The target is a Regulator of ribonuclease activity B domain-containing protein from Parvularculaceae.

Target sequence: MVLGNLFRRKRKPVMGSPRANDAVRERLRAYGDDGERIRHILHYAYPDADRELHMRPAIIETLIARGFGVSDAAVASGIVLEHFETVAPDTFDIVTAELSAWFAERGWEYDGWECEVLKKDEKSGD

Starting antibody Fv, numbered sequentially along each chain: VH: QVQLQQSGAELMKPGASVKISCKATGYIYIDYDMEWVKQRPGHGLEWIGEIDMFDLDTNYNEKFKGKATFTADTSSNTAYMQLSSLTSEDSAVYYCARWRRRRSRRNSYWGQGTSVTVSS VL: DIKMTQSPSSMYASLGERVTITCKASQDILNAVSWFQQKPGKSPKTLIYRAKYLLDGVPSRFSGSGSGQDYSLTISSLEYEDMGIYYCLQFYSYPWTFGSGTKLEIK

Co-folded model of the target and the binder:
Amino acid sequence: MVLGNLFRRKRKPVMGSPRANDAVRERLRAYGDDGERIRHILHYAYPDADRELHMRPAIIETLIARGFGVSDAAVASGIVLEHFETVAPDTFDIVTAELSAWFAERGWEYDGWECEVLKKDEKSGD
Amino acid sequence: QVQLQQSGAELMKPGASVKISCKATGYIYIDYDMEWVKQRPGHGLEWIGEIDMFDLDTNYNEKFKGKATFTADTSSNTAYMQLSSLTSEDSAVYYCARWRRRRSRRNSYWGQGTSVTVSS
Amino acid sequence: DIKMTQSPSSMYASLGERVTITCKASQDILNAVSWFQQKPGKSPKTLIYRAKYLLDGVPSRFSGSGSGQDYSLTISSLEYEDMGIYYCLQFYSYPWTFGSGTKLEIK
């Protein structure tokens, strides 16, 4: 069988992988942000199928017990988690790998994360 | 939160070229397309095309091929649209936008618009 | 290209009234439709994704419905802030195409 996209060499990273996380950190560096300071982080997940949405309250309860908040940006069709942490690879990539696997076991897809930019000259608690 | 900040208004002569920028600020997320939209008074909204802000893949509305060219600087999270060989029909407000993606249920965002006026 | 036939082109309505705006696609678009609001002098704002999913921060008086070729945006109880132009957009097949817009004015 001839695949219709054999002429395409580009492949998007798995969300939460080290490669995907490095792409975020590369973009932070354009603002003088090395990812080492604690910042606001949002994680996104949604069910693989609508019928899995009934698990949302139990998933939220468990993740709150693990120290995550639920963002006001959350919508009824998915979950937006929040916390404050560095995005340094040694610790943060473990978090995203664990979230990705944890959601997959429950029929949900981890759809990556975003974080606050802490500009080099920004006044914060650092 | 996320803001899409576009470059300022442009007053241009026929035959010239113009380059509009659109920078996403506030928060960083890597897997989105930047959409470009034209709005002329009385003509509603037209989709010009899009650029993938991770791998720079582009998709143009055939109507705008040869007129619009998309580029981006992914490290600065900035997209650009160049309009070439300007005519009075290119006078419009141009928007960049980030719409919901297939795998994400996050909010979408629109830039504030860039007015381009092509005078005779 | 997929044609999006939006109606009405304009309307007047009273505060508290239920308002319905429709878009008909020239083919089945499998709910790949979004709705946008543009208030006077402002850029558009996304209201509804994929026919029925309300975006964060959009008031619950807005809802979307439909399937196949026929889609609707409903405002259950019109408020002053809802004045503006409403657009649908299909994202089923390139090129993405908008409806012609519906101008909503309040008496």
């Amino acid at each position: 069988m001839v695949l219709g996209n054999l002429f395409r060499r580009k492949r998007k990273p798995v969300m939460g992988s080290p490669r995907a996380n490095d792409a975020v950190r590369e973009r932070l560096r354009a603002y003088g942000d090395d990812g080492e300071r604690i910042r606001h982080i949002l994680h996104y997940a949604y069910p693989d199928a609508d019928r899995e949405l009934h698990m949302r309250p139990a998933i939220i309860e468990t993740l709150i017990a693990r120290g995550f908040g639920v963002s006001d940006a959350a919508v009824a069709s998915g979950i937006v988690l929040e916390h404050f942490e560095t995005v340094a690879p040694d610790t943060f990539d473990i978090v995203t790998a664990e979230l990705s696997a944890w959601f997959a076991e429950r029929g949900w897809e981890y759809d990556g994360w975003e974080c606050e930019v802490l500009k080099k000259d920004e006044k914060s608690g650092d | 939160q996320v803001q899409l900040q576009q470059s300022g208004a442009e007053l241009m002569k026929p035959g010239a070229s113009v380059k509009i920028s659109c920078k996403a600020t506030g928060y960083i997320y890597i897997d989105y397309d930047m959409e470009w939209v034209k709005q002329r008074p009385g003509h509603g909204l037209e989709w010009i095309g899009e650029i993938d802000m991770f791998d720079l893949d582009t998709n143009y509305n055939e109507k705008f091929k040869g007129k619009a060219t998309f580029t981006a600087d992914t490290s600065s999270n900035t997209a650009y649209m160049q309009l070439s060989s300007l005519t009075s029909e290119d006078s419009a407000v141009y928007y960049c936008a980030r719409w919901r993606r297939r795998r994400s249920r996050r909010n979408s965002y629109w830039g504030q618009g860039t007015s381009v006026t092509v005078s005779s | 290209d997929i044609k999006m036939t939006q109606s009405p082109s304009s309307m007047y309505a009273s505060l508290g009234e239920r308002v319905t705006i429709t878009c008909k696609a020239s083919q089945d678009i499998l709910n790949a439709v979004s709705w946008f609001q543009q208030k006077p002098g402002k850029s558009p704002k996304t209201l509804i994704y994929r026919a029925k999913y309300l975006l964060d921060g959009v008031p619950s008086r807005f809802s979307g419905s439909g399937s196949g070729q026929d889609y609707s945006l409903t405002i259950s109880s019109l408020e002053y802030e809802d004045m503006g132009i409403y657009y649908c957009l299909q994202f089923y097949s390139y090129p993405w195409t908008f409806g012609s817009g519906t101008k909503l004015e309040i008496k």

All structures and binding changes come from a model's prediction of each variant's interface, not from measurement.

The first step combines VH Y27->Q with VH R106->L, and predicted affinity decreases sharply. VH Y27, in CDR-H1, hydrogen bonds to target H40 and lies against L42 and E114 to E116. VH R106, in CDR-H3, contacts target Y44 and forms a salt bridge with E114. The variant cannot be placed reliably, and losing either the ring or the charge could be responsible. The starting sequence remains the working design.

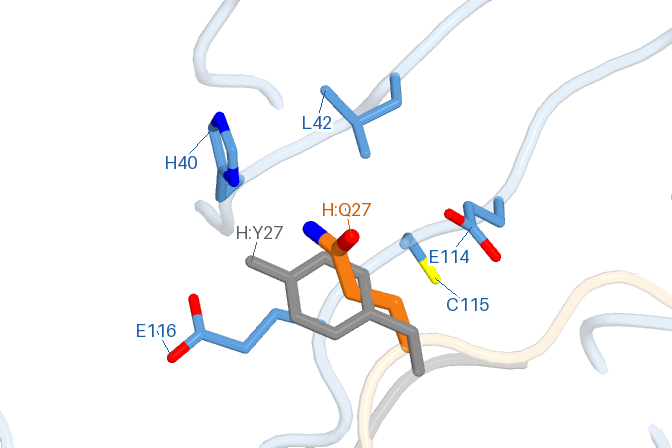
VH Y27->Q is overlaid on the earlier pose, with the old side chain gray, the new one orange and target H40, L42 and E114 to E116 blue. Each close-up shows one of several predicted models, with close polar atoms joined by dashes; some don't hold up in repeat predictions, and the text doesn't count them.

With VH Y27->F alone, the variant comes out far behind in the prediction. Phenylalanine keeps the ring but lacks the hydroxyl that can bond to target H40. That bond therefore seems important, although there is no dependable pose to confirm the explanation.

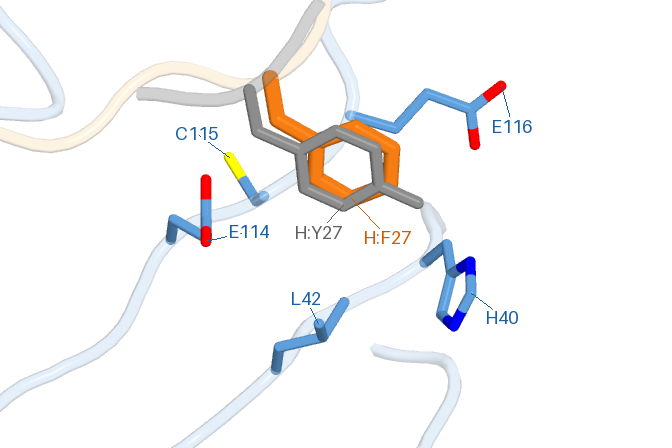
VH Y27->F is shown with target H40, L42 and E114 to E116.

Pairing VH L56->D in CDR-H2 with VH R98->S in CDR-H3 decreases predicted affinity. VH L56 has no stable target contact, and VH R98 only grazes target E114. Removing a positive charge near that glutamate may be costly, but the new pose is uncertain and neither swap is tested separately.

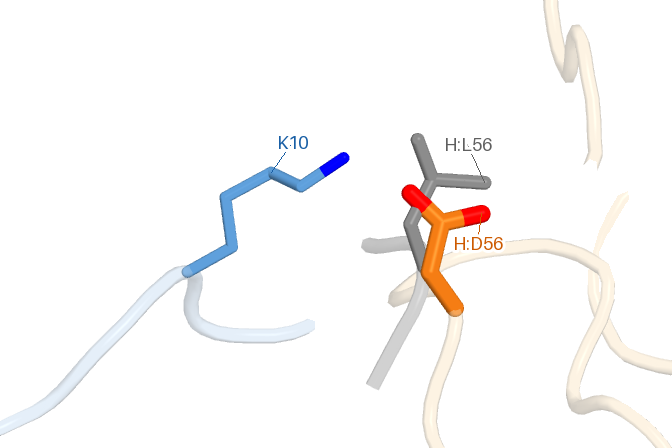
VH L56->D appears with target K10.

VH D31->E, in CDR-H1, leaves predicted affinity essentially unchanged. Glutamate keeps the salt bridge to target K12 and the contact with M15, so the longer acid appears to do the same job. Small rearrangements around target R27 and A76 bring no net benefit, and the working design keeps aspartate.

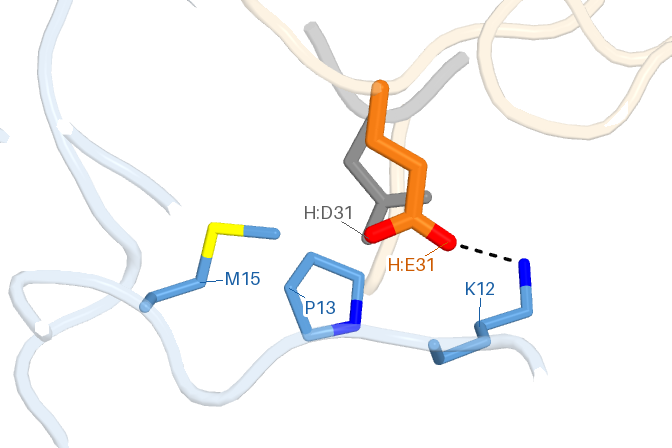
VH D31->E is drawn beside target K12, P13 and M15.

The next step makes VH Y29->F and VH F54->I, and predicted affinity decreases steeply. VH Y29, in CDR-H1, hydrogen bonds to the backbone of target D111 and rests on W113 and E114. VH F54, in CDR-H2, meets target P13, R19 and A23. The swaps remove a hydroxyl at one site and a flat ring at the other, and without a reliable pose either loss is a plausible cause.

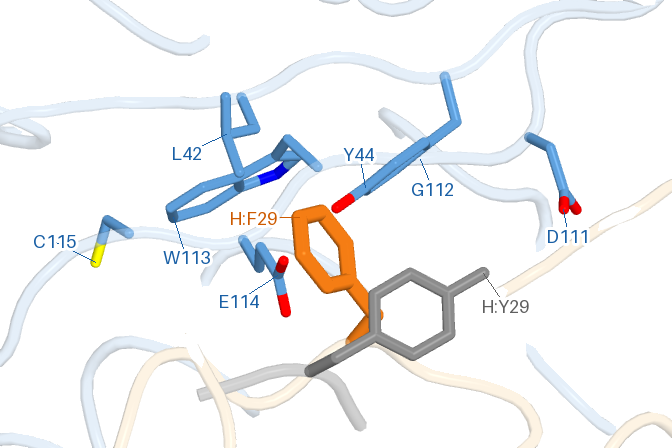
VH Y29->F is overlaid on the earlier pose near target Y44, D111, W113 and E114.

VH Y27->F together with VL Y53->F comes out behind in the prediction. VL Y53, in CDR-L2, has no persistent contact at this stage, while the VH swap again removes the hydroxyl that partners target H40. The decrease is smaller than with VH Y27->F alone, suggesting some compensation from the VL swap, but the pose is too uncertain to show how.

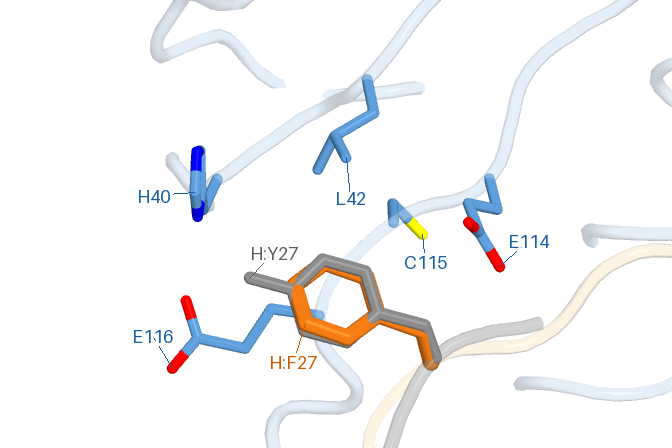
VH Y27->F is seen among target H40, L42 and E114 to E116.

With VH F54->Y and VH R105->L, predicted affinity increases. In CDR-H3, VH R105 only brushes target Y46, whereas leucine packs against Y46, V75, G78, I79 and V80 and bonds to Y46 through its backbone. This largely nonpolar patch plausibly suits leucine better than a charged side chain. VH Y54 keeps target P13 but loses R19 and A23. The contacts point toward the leucine, though neither swap is isolated, and both enter the working design.

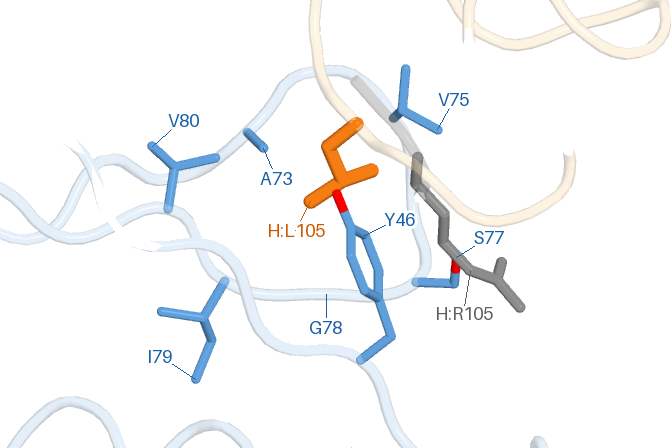
VH R105->L is shown with target Y46, V75 and G78 to V80.

VH D57->S with VH S104->D comes out about level in the prediction. In CDR-H2, serine gives up a marginal contact with target K10, and in CDR-H3, aspartate skims target Y46 much as its predecessor does. Both positions seem peripheral, and neither swap is kept.

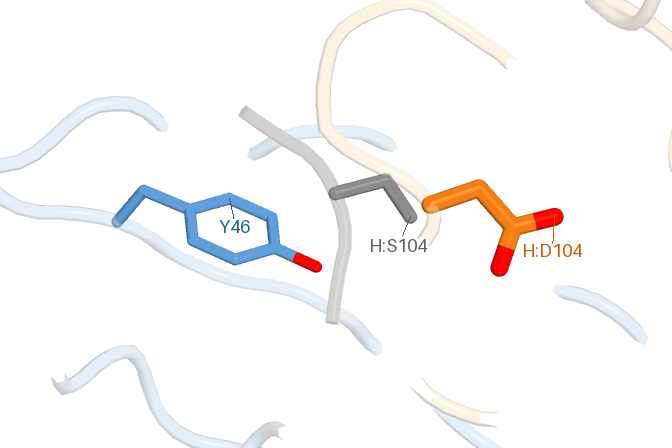
VH S104->D appears beside target Y46.

Predicted affinity increases with VH D31->W. Aspartate forms a salt bridge with target K12 and touches M15, while tryptophan spreads across target P13, M15, A20, A23 and V24. Covering this hydrophobic surface with a large ring apparently outweighs both the lost charge pair and a lost bond from VH Y29 to target D111. The reading also fits the neutral result for glutamate, which adds little nonpolar surface. The swap is carried forward.

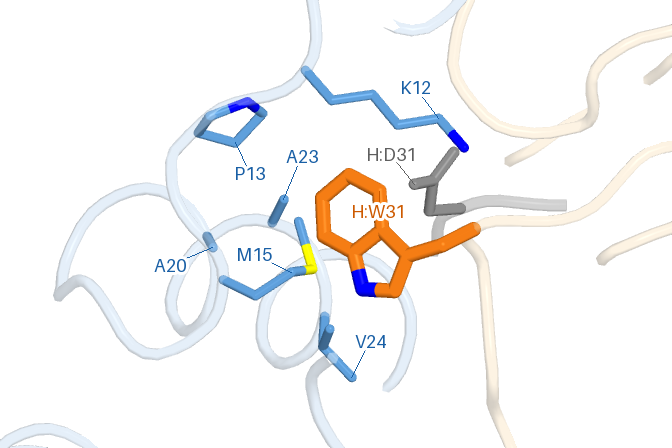
VH D31->W is drawn with target K12, P13, M15, A20, A23 and V24.

VL D56->E, in CDR-L2, makes no appreciable difference to predicted affinity. Both acids rest against target A73, whose methyl group offers no charge for a longer side chain to reach. The working design is unchanged.

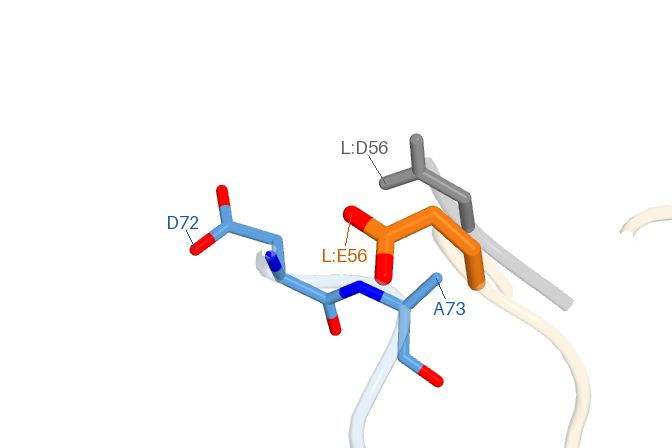
VL D56->E is shown near target D72 and A73.

VH D33->I, in CDR-H1, comes out far behind in the prediction. Neither residue makes a lasting target contact. Elsewhere, VH Y54 loses a backbone hydrogen bond to target R27, and VH Y29 regains its bond to target D111. These shifts do not explain so large a decrease, which might instead reflect loop shape or charge.

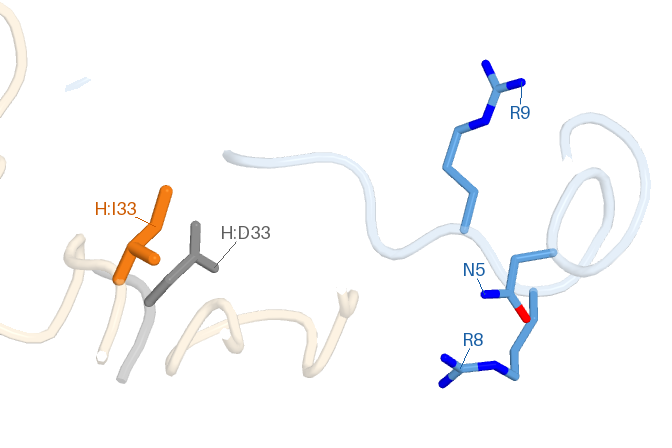
VH D33->I appears with target N5, R8 and R9.

Combining VH G26->R in CDR-H1 with VL Y94->N in CDR-L3 increases predicted affinity. Arginine keeps the backbone hydrogen bond that glycine makes with target V117, and VL position 94 has no stable contact before or after. VH Y27 gains packing against target L42, and VH Y29 recovers its bond to target D111. The benefit may be indirect, through the seating of CDR-H1, and cannot be assigned to either swap. Both join the working design.

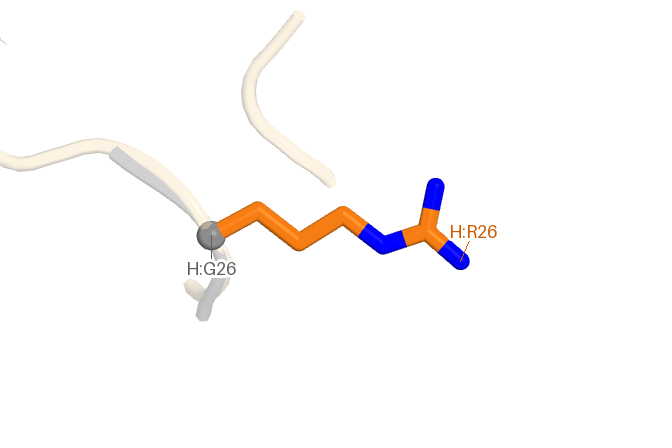
VH G26->R is shown with no target residue close enough to draw.

On its own, VL Y53->F comes out ahead in the prediction. The tyrosine now touches target A76 and S77, and phenylalanine extends that footprint to target D50, L53 and V75. Without a hydroxyl to keep solvated, the ring probably settles more easily against the leucine and valine. VH L105 also gains contacts with target S77 and G78, and the swap is retained.

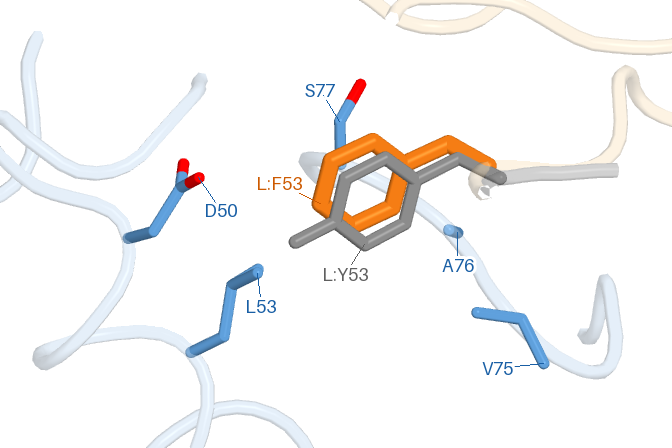
VL Y53->F is drawn among target D50, L53 and V75 to S77.

A large decrease in predicted affinity follows VL F91->K. This CDR-L3 position has no steady contact in either form, yet VH N77, VH L105 and VL F53 lose contacts with target Y31, A76 and L53, respectively. A charge in place of the ring may disturb the antibody's own packing and shift its binding surface.

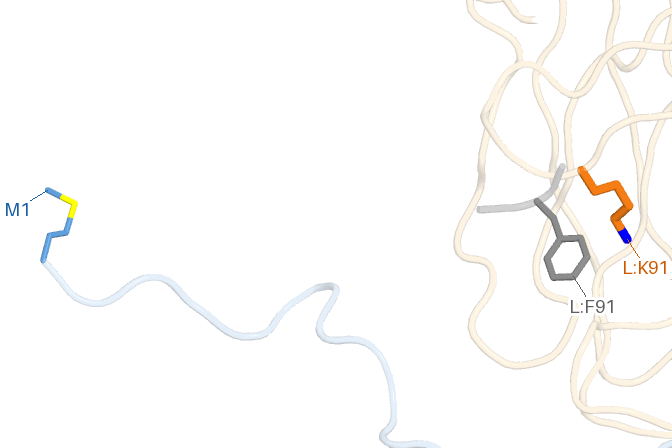
VL F91->K appears with target M1.

VH R26->P with VL D56->E falls far behind in the prediction. Proline preserves the backbone bond to target V117, and glutamate turns glancing contacts with target S71 and A73 into packing against D72 and A73. However, VH I28 shifts from target R27 to Y31, and VH N77 and L105 each lose a contact. Since VL D56->E is neutral in an earlier design, proline's constraint on the loop is the likelier cause, though it is not tested alone.

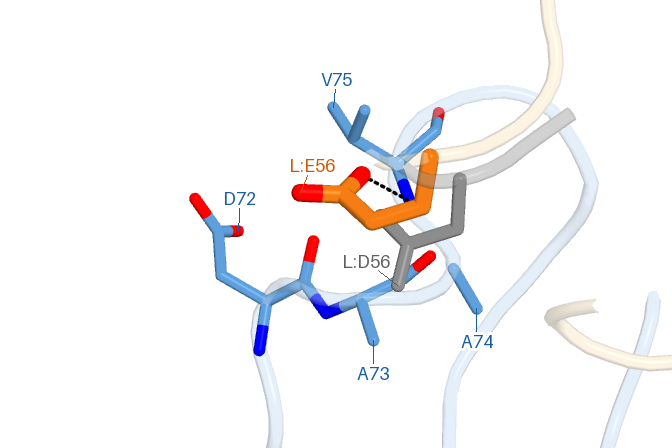
VL D56->E is shown near target D72 to V75, with the old binder overlaid on the new pose.

Predicted affinity decreases with VH Y27->F and VH S104->G. Phenylalanine keeps the tyrosine's packing partners but loses the hydrogen bond to target H40. Glycine, like the serine, makes only faint contacts, though neighbouring VH R103 loses its salt bridge to target E109. The missing hydroxyl fits the earlier results at VH position 27, but a more flexible CDR-H3 may contribute. Neither swap is kept.

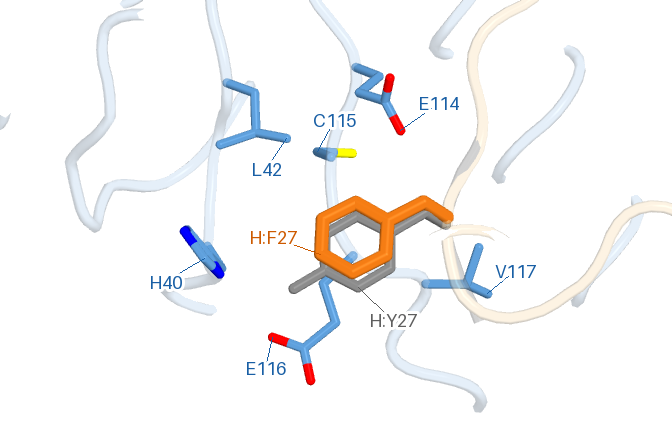
VH Y27->F is drawn with target H40, L42 and E114 to V117.

The best design overall carries VH G26->R, D31->W, F54->Y and R105->L, with VL Y53->F and Y94->N. It comes out far ahead of the start in the prediction, and its interface is modelled with confidence.

Final design: VH: QVQLQQSGAELMKPGASVKISCKATRYIYIWYDMEWVKQRPGHGLEWIGEIDMYDLDTNYNEKFKGKATFTADTSSNTAYMQLSSLTSEDSAVYYCARWRRRRSLRNSYWGQGTSVTVSS VL: DIKMTQSPSSMYASLGERVTITCKASQDILNAVSWFQQKPGKSPKTLIYRAKFLLDGVPSRFSGSGSGQDYSLTISSLEYEDMGIYYCLQFYSNPWTFGSGTKLEIK

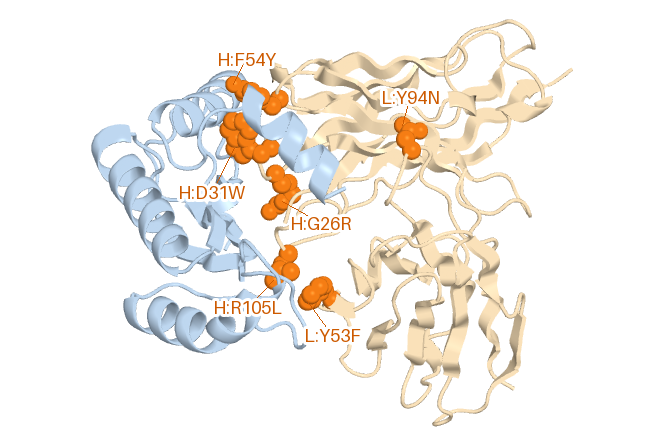
The final complex shows the target in pale blue and the binder in pale orange, with changed side chains as orange spheres.

For this target, the predictions favor a CDR-H1 that pairs with the target backbone, through VH position 26 at target V117 and VH I28 at target C115. They favor tyrosine at VH 27, which supplies both a ring and a hydrogen bond to target H40. VH Y29, bonded to target D111, and the arginines at VH 98, 103 and 106, paired with target E114, E109 and E82, add polar contacts, although none is tested alone.

Around this core, the predictions favor nonpolar side chains: tryptophan at VH 31 for the patch around target M15 and V24, phenylalanine at VL 53 for target L53 and V75, and probably leucine at VH 105 beside target A76 to G78. Lengthening an acid at VH 31 or VL 56 brings no predicted gain. The predictions disfavor removing the VH Y27 hydroxyl and, less certainly, placing proline at VH 26. They also disfavor isoleucine for VH D33 and lysine for VL F91, positions that appear to matter despite having no steady contact with the target.